# Side-chain changes in a minibinder for a CBS domain-containing protein

The target is a CBS domain-containing protein.

Target sequence: MRVSEGMSSLVLMIGPGHTLRQAARLMAARKVGAAVVHDADSQGYGILTERDILRSIAAEQDPDVEIAGDHLTRDVVFADPAWSLDDAAAAMLRGGFRHLIVTSGGGVAGILSMRDVVRCWSDQHITV

Starting binder sequence: MSEEAEEKRRLILFLQMLIMDREEDNDADSEAIAELKKYLKMLKSGEASPEDVKKFLKGYLENQ

In silico complex, binder last:
């Protein structure tokens, strides 16, 4: 099974200036747990997750003041749609990442989550 | 490498991924996670066969 078969092509793209409340509203409306943050000025891409927002709230920060650019993960891992799902899983475990940005032709084609990997493997290898 | 050894390695990888995914859940079931970790340990030690682990996982996943 390939990354392209397990990934979500419904990618929420936001700017680094979005507030955490704005990001949370978009994630909820789109039913996604992560957003790709594109910052054209600095270095391209980062990932903001529900967990990042939860950590900010737990630290008693104001979600109307805090912005995605200060809370994103910049050390992102990119995947090719043609990679095997096993290779993607190994990369996640090795690096402790829960999401990979899938790129094709110089653009974002999708996002692969640890939950996507578990779902695809259970369907293919365990539950027949 | 034998087909059985490759199946064992793949199941270890899957169990590691499954445990990490379930530990992140808001409704994490600590008892179920502990059982997953137990099967991971038994698979690594050889105390459980790949088929034993797949049977357990099938039952576990069907109850999700």
């Amino acid at each position: 099974m390939r990354v392209s078969e397990g990934m979500s092509s419904l990618v929420l793209m936001i700017g680094p200036g979005h507030t955490l409340r704005q990001a949370a509203r978009l994630m909820a409306a789109r039913k996604v747990g992560a957003a790709v943050v594109h910052d054209a000025d600095s270095q391209g891409y980062g990932i903001l997750t529900e967990r990042d927002i939860l950590r900010s709230i737990a630290a008693e920060q104001d979600p109307d003041v805090e912005i995605a650019g200060d809370h994103l993960t910049r050390d992102v891992v990119f995947a090719d749609p043609a990679w095997s799902l096993d290779d993607a899983a190994a990369a996640m475990l090795r690096g402790g990442f829960r999401h990979l940005i899938v790129t094709s032709g110089g653009g974002v084609a999708g996002i692969l989550s640890m939950r996507d990997v578990v779902r695809c493997w259970s369907d293919q290898h365990i539950t027949v | 490498m034998s087909e059985e050894a490759e199946e064992k390695r793949r199941l270890i990888l899957f169990l590691q991924m499954l445990i990490m995914d379930r530990e992140e859940d808001n409704d994490a079931d600590s008892e179920a996670i502990a059982e997953l970790k137990k099967y991971l340990k038994m698979l690594k030690s050889g105390e459980a066969s790949p088929e034993d682990v797949k049977k357990f996982l099938k039952g576990y996943l069907e109850n999700q």

All structures and binding effects described here are inferred by computation, and none has been measured.

## The charged edge and the nonpolar face

Trial 1 makes the change E24D in helix 1 of the binder, where E24 forms salt bridges with target R51 and R98 and lies against R98. Predicted affinity is essentially unchanged. D24 keeps both salt bridges, which suggests that a shorter acid can still reach these long, flexible arginines. The starting design remains the incumbent, the best design so far.

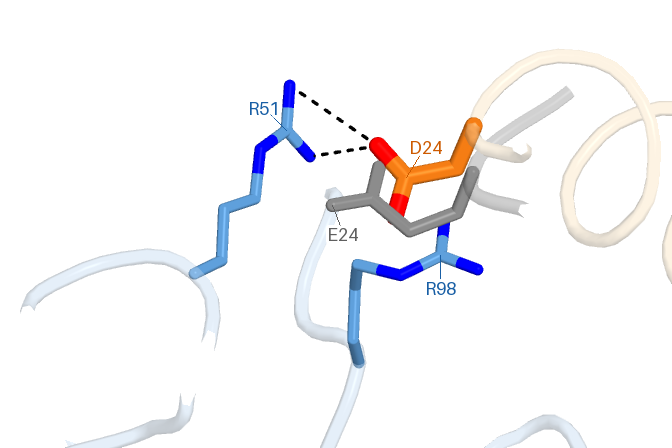
E24D is shown with target R51 and R98, the old side chain in gray, the new one in orange and the target's residues in blue. Each close-up shows one of several predicted models, with close polar atoms joined by dashes; the text follows the consensus of the predictions, so the two can differ.

Trial 2 tests F14N. Binder F14, on helix 1, rests against target V118, W121, S122 and I126. The variant is predicted to bind more weakly and is dropped. It cannot be placed reliably on the target, so its contacts are unknown, but a small polar amide is probably a poor cover for this largely nonpolar patch.

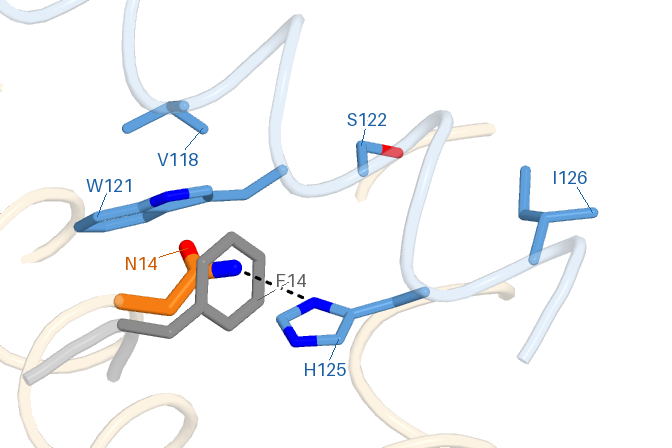
F14N is shown with target V118, W121, S122, H125 and I126.

In trial 3, L61V shortens a residue of binder helix 3 that contacts target I126. The modelled interface deteriorates, and leucine stays. V61 only grazes target S122, I126 and T127, so it appears to lack the reach for a firm hydrophobic contact.

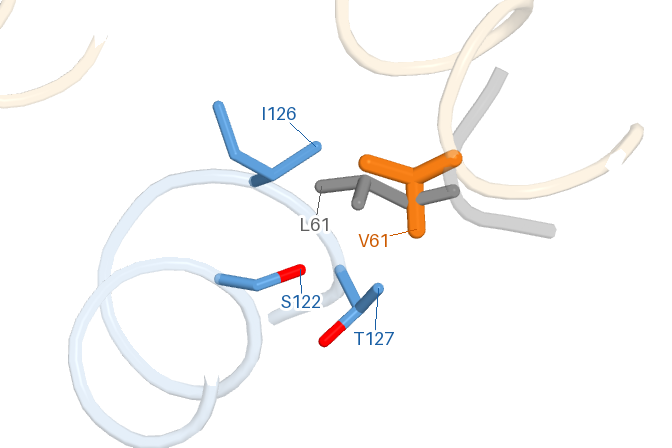
L61V is shown with target S122, I126 and T127.

Trial 4 introduces M17E. Binder M17 extends from helix 1 into a pocket formed by target A89, M92, L93, M114, V117 and W121. Predicted affinity falls sharply, and the change is discarded. No dependable bound arrangement emerges. The likely cause is the cost of stripping water from a carboxylate and burying it with no compensating charge.

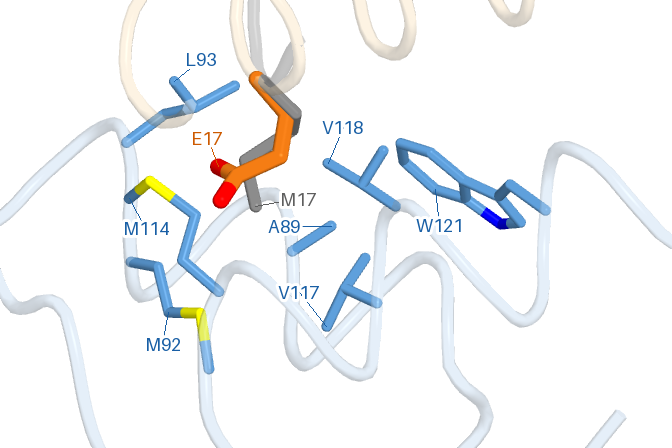
The M17E variant is laid onto the earlier design's pose, with target A89, M92, L93, M114, V117, V118 and W121.

## The C-terminal half of helix 1

Trial 5 makes E24W, replacing the binder glutamate that pairs with target R51 and R98. Predicted binding is about level with that of the incumbent, which is retained. W24 lies against both arginines and makes a backbone hydrogen bond with R51, while binder D21 gains a salt bridge to R98. These contacts may offset the lost ion pairs, so position 24 does not seem to require an acid.

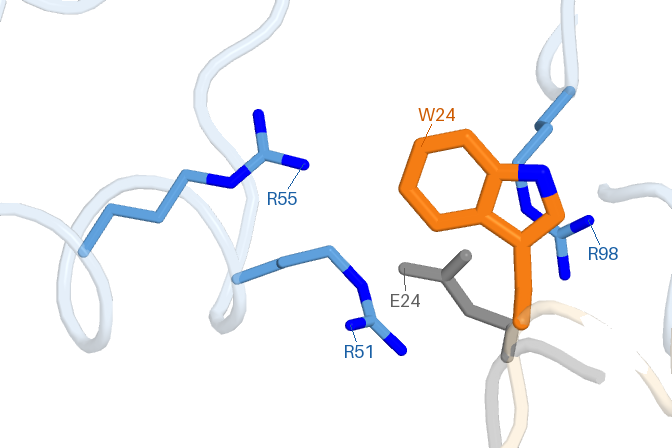
E24W is shown with target R51, R55 and R98.

Trial 6 tests L18N at a binder position that only brushes target V118. The change is predicted to weaken binding and is not kept. N18 makes the same marginal contact, although binder R10, L13 and D25 lose contacts elsewhere. Asparagine is polar and a poor helix former, so it may unsettle helix 1 as a whole.

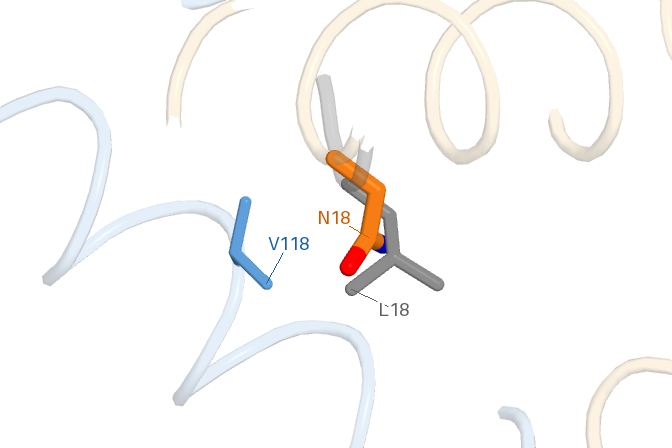
L18N is shown with target V118.

Trial 7, L18V, puts a smaller, β-branched side chain in place of the same leucine at the fringe of target V118. Here predicted affinity falls, leaving the incumbent in place. V18 actually makes fuller contact with V118, so the contacts do not explain the loss. Leucine may be better at supporting the binder's own helix and core.

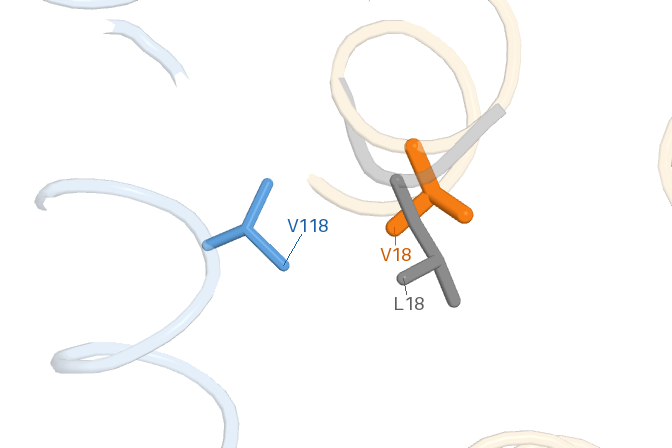
L18V is shown with target V118.

## The surroundings of target W121, and binder helix 2

Trial 8 makes R10S. Binder R10, early in helix 1, forms a salt bridge with target D86 and leans on H125. The modelled interface is neither better nor worse, and the change is set aside. S10 hydrogen-bonds to target D86 and W121, and binder L11 gains contact with W121. The arginine's salt bridge thus appears replaceable by neutral polar contacts.

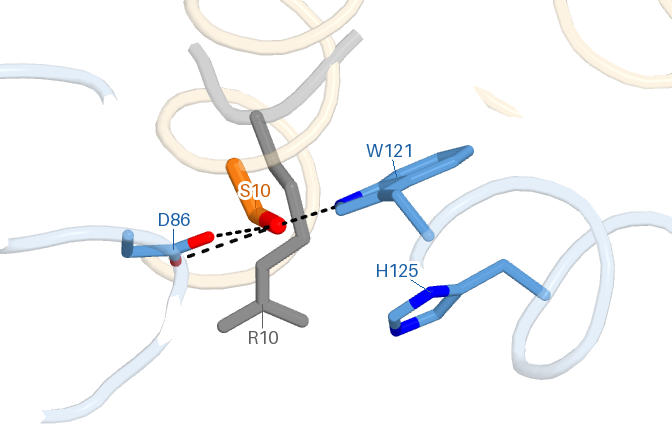
R10S is shown with target D86, W121 and H125.

In trial 9, F14M replaces the binder ring that covers target V118, W121, S122 and I126. Predicted affinity holds steady, so the incumbent stands. M14 loses V118 but keeps the other contacts. Set beside the asparagine result, this suggests that the site needs a sizeable nonpolar side chain, though not necessarily an aromatic one.

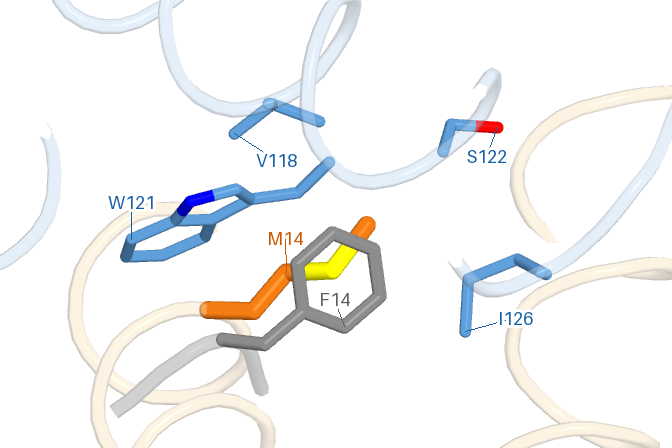
F14M is shown with target V118, W121, S122 and I126.

Trial 10 tests R10H, removing the binder arginine that engages target D86 and H125. The variant is predicted to bind more tightly and becomes the incumbent. H10 rests against target W121. Nearby, binder F14 shifts from target V118 and I126 toward H125, and binder L13 gains target A90. A compact ring against the tryptophan may be worth more than a solvent-exposed salt bridge, although the rearranged neighbours could also contribute.

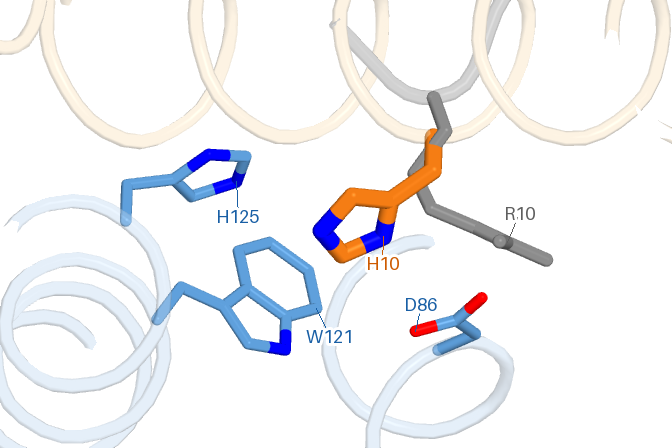
R10H is shown with target D86, W121 and H125.

Trial 11 makes A34K in binder helix 2, where the alanine has no persistent contact with the target. Predicted binding shows no appreciable change, and alanine is retained. K34 likewise stays clear of the target, which probably accounts for the result. Binder R9 gains salt bridges to target D86 and D87 without evident benefit.

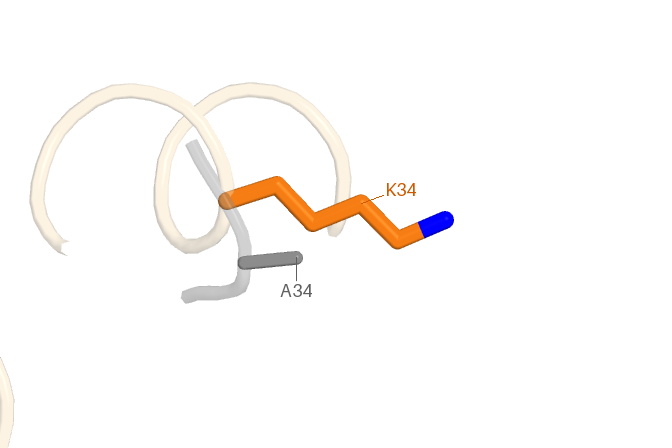
A34K is shown, with no target residue close enough to be drawn.

Trial 12 applies F14M to the incumbent carrying H10, in which binder F14 contacts target W121, S122 and H125. Predicted affinity rises, and M14 is carried forward. The methionine keeps W121 and S122, while binder E7 takes up contact with H125 and binder R9 pairs with target D86, despite binder E6 also approaching that acid. The same change was neutral alongside R10, so a flexible side chain may fit better once histidine shares the surface of W121.

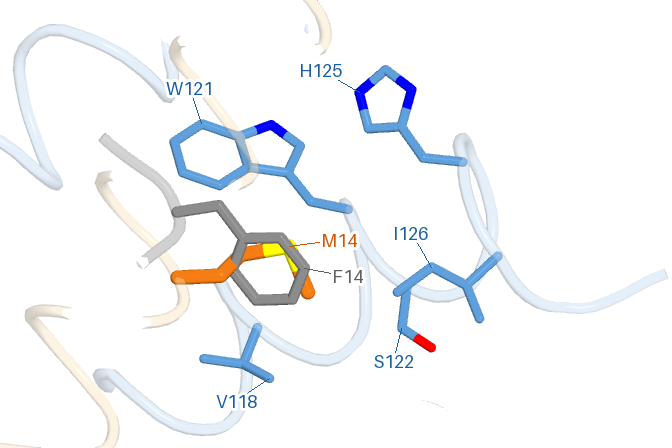
F14M is shown with target V118, W121, S122, H125 and I126.

## The surroundings of target M114 and V118

Trial 13 lengthens an acid in binder helix 1 with D21E. In the incumbent, D21 forms a salt bridge with target R98. The variant is predicted to bind about as tightly, and aspartate stays. E21 reaches target R115 as well as R98, but the added ion pair may be worth little where water competes for both charges.

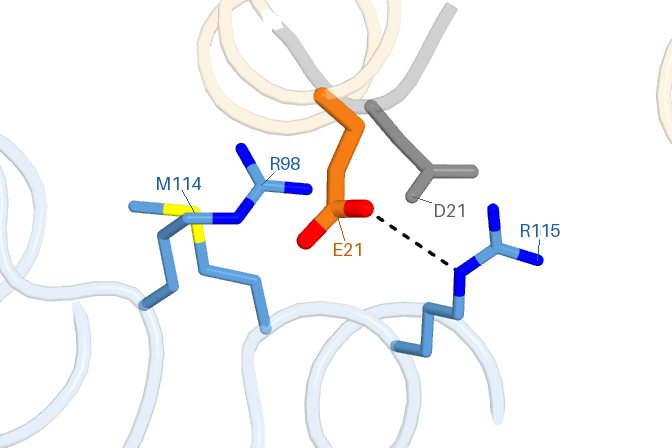
D21E is shown with target R98, M114 and R115.

Trial 14 tests L18F at the binder leucine that now sits against target V118. The modelled interface deteriorates markedly, and the change is rejected. F18 still contacts V118, but binder E7 loses target H125 and binder H10 loses target D86. The bulky ring may displace helix 1 or crowd the binder's core, consistent with a position suited to the particular shape of leucine.

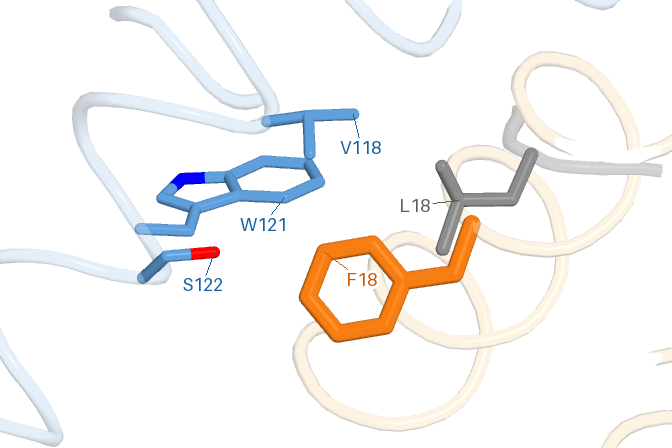
L18F is shown with target V118, W121 and S122.

Trial 15 combines Q16E and M17Y in helix 1. Binder Q16 lies against target L93, and M17 fills the pocket lined by target A89, L93, M114, V117, V118 and W121. The pair is predicted to weaken binding greatly, and neither is kept. E16 scarcely reaches L93, Y17 retains only M114 and V118, and binder L18 and M20 also lose contacts. Tyrosine may be too large and rigid for the pocket, but its effect cannot be separated from that of the new charge beside L93.

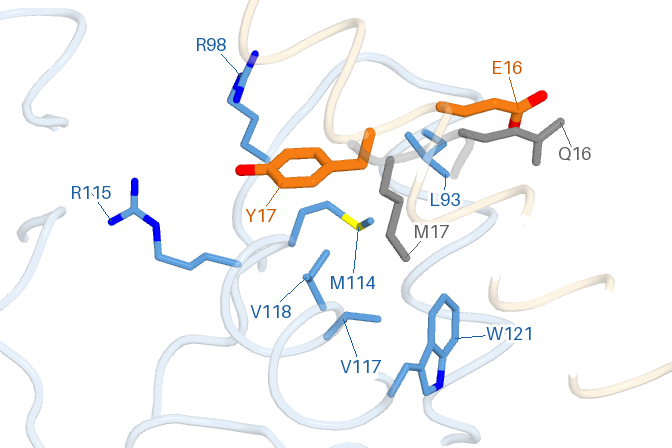
Q16E and M17Y are shown with target L93, R98, M114, R115, V117, V118 and W121.

In trial 16, D21F replaces the binder aspartate paired with target R98. Predicted affinity falls steeply, so the incumbent is unchanged. F21 lies against target M114, R115 and V118, but the salt bridge is gone, as are the contacts of binder E7 with target H125 and binder R9 with target D86. Since glutamate is tolerated here, the loss probably reflects the missing charge, the added bulk or both.

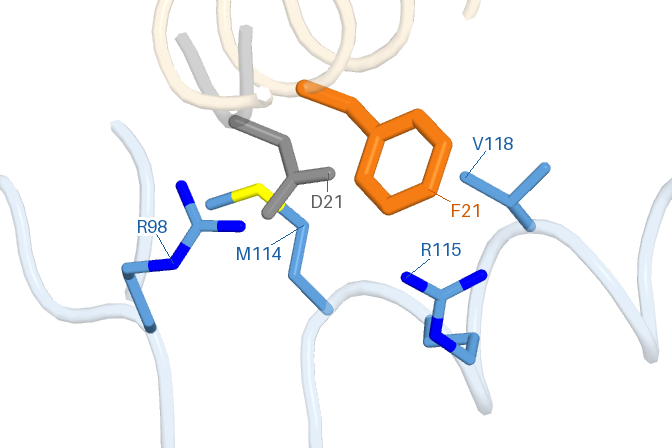
D21F is shown with target R98, M114, R115 and V118.

## The middle of helix 1

Trial 17 makes L11E, at a binder residue with only a glancing contact to target I126. The variant is predicted to bind more weakly and is dropped. E11 hydrogen-bonds to target H125, but binder E7 loses its contact with that histidine, and binder R9 trades target D86 for D87. The new bond apparently does not repay this rearrangement and the loss of a nonpolar side chain.

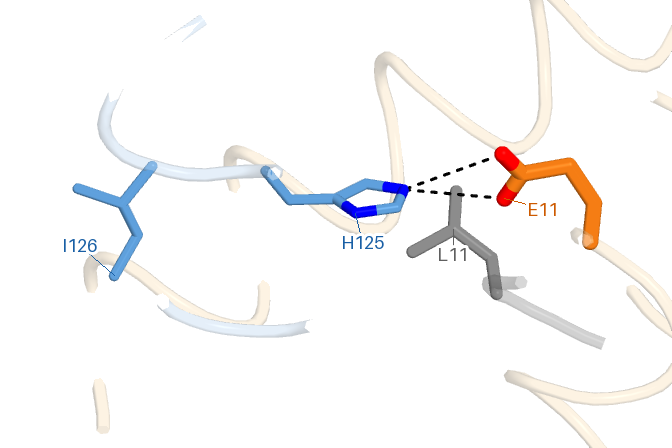
L11E is shown with target H125 and I126.

Trial 18 pairs M17L with P50K. Binder M17 contacts target A89, L93, M114, V117, V118 and W121, whereas binder P50, in helix 3, has no lasting contact with the target. The modelled interface improves, and both changes enter the incumbent. L17 nestles among target M92, L93, M114, V117 and V118, and binder D21 gains contact with M114. K50 stays away from the target. Leucine may fill the pocket with less loss of flexibility than methionine, and lysine may alter the binder's helix or surface charge, but neither change is tested alone.

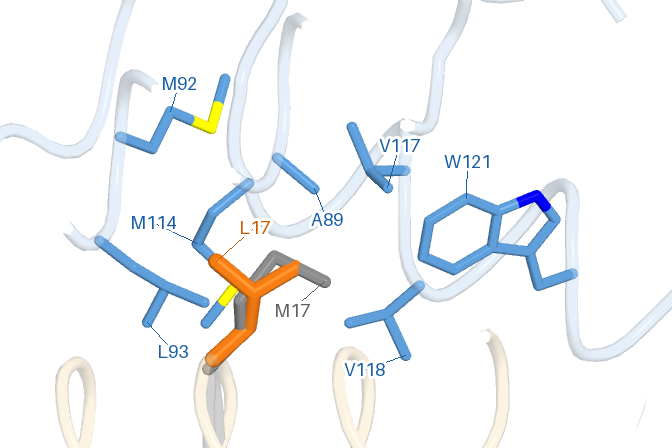
M17L is shown with target A89, M92, L93, M114, V117, V118 and W121.

Trial 19 tests L18F in the design carrying L17 and K50, where binder L18 still rests on target V118. The change is predicted to weaken binding and is not adopted. F18 keeps the V118 contact, but the adjacent binder L17 loses target V117. This suggests that the larger ring disturbs the seating of its neighbour in the pocket.

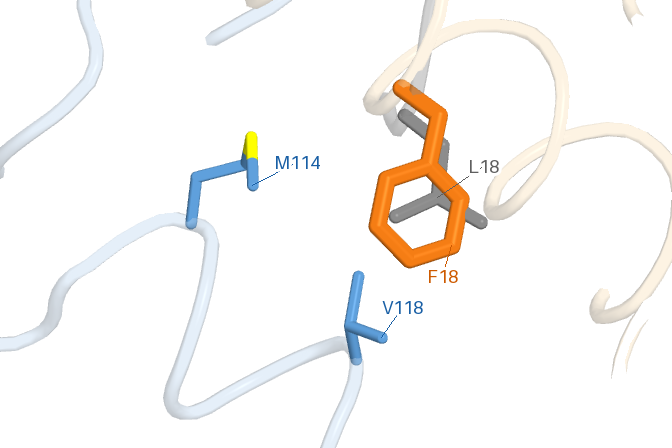
L18F is shown with target M114 and V118.

## The complete interface

The best design is the one from trial 18, carrying R10H, F14M, M17L and P50K. It is predicted to bind much more tightly than the starting design, and its interface is modelled with confidence.

Final binder sequence: MSEEAEEKRHLILMLQLLIMDREEDNDADSEAIAELKKYLKMLKSGEASKEDVKKFLKGYLENQ

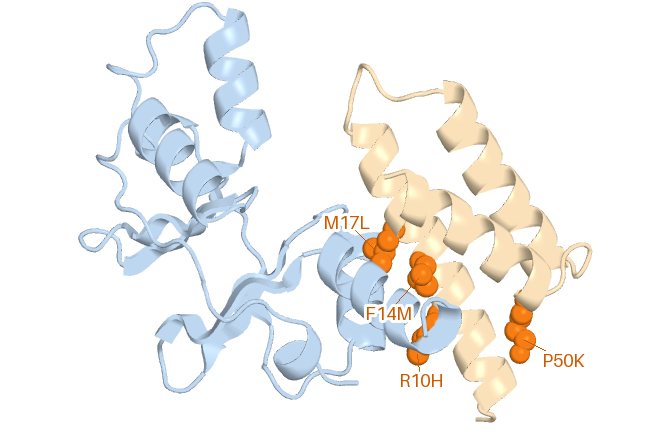
The whole final complex is shown with the target in pale blue, the binder in pale orange and the side chains that differ from the start as orange spheres.

## What the target wants from a binder

The predictions favor a helix that presents nonpolar side chains of moderate size to the target's hydrophobic face. Binder position 17 is central, with leucine or methionine in the pocket around target M92, L93, M114, V117 and V118. Binder L13 and M14 cover target W121, while Q16 and M20 flank target L93. Position 14 takes methionine or phenylalanine, with methionine preferred when position 10 is histidine. That histidine lies against W121 and, in the final model, hydrogen-bonds to target D86 and H125.

Leucine is favored at binder position 18 over every alternative tried, and also at positions 11 and 61. In the final model, L18 and L61 both contact target V118, while K54, L57 and K58 of binder helix 3 lie against target I126. At the charged edge, the predictions favor an acid of either length at binder position 21, facing target R98. Position 24 is more permissive, accepting glutamate, aspartate or tryptophan.

The changes to avoid, by these predictions, are an acid at binder position 17 or 11, a small polar residue at 14, a shorter side chain at 18 or 61, and phenylalanine at 18 or 21. The combination of E16 and Y17 is also disfavored. An extra salt bridge or hydrogen bond at the rim does not by itself raise predicted affinity, which appears to depend more on how well the nonpolar side chains fit together.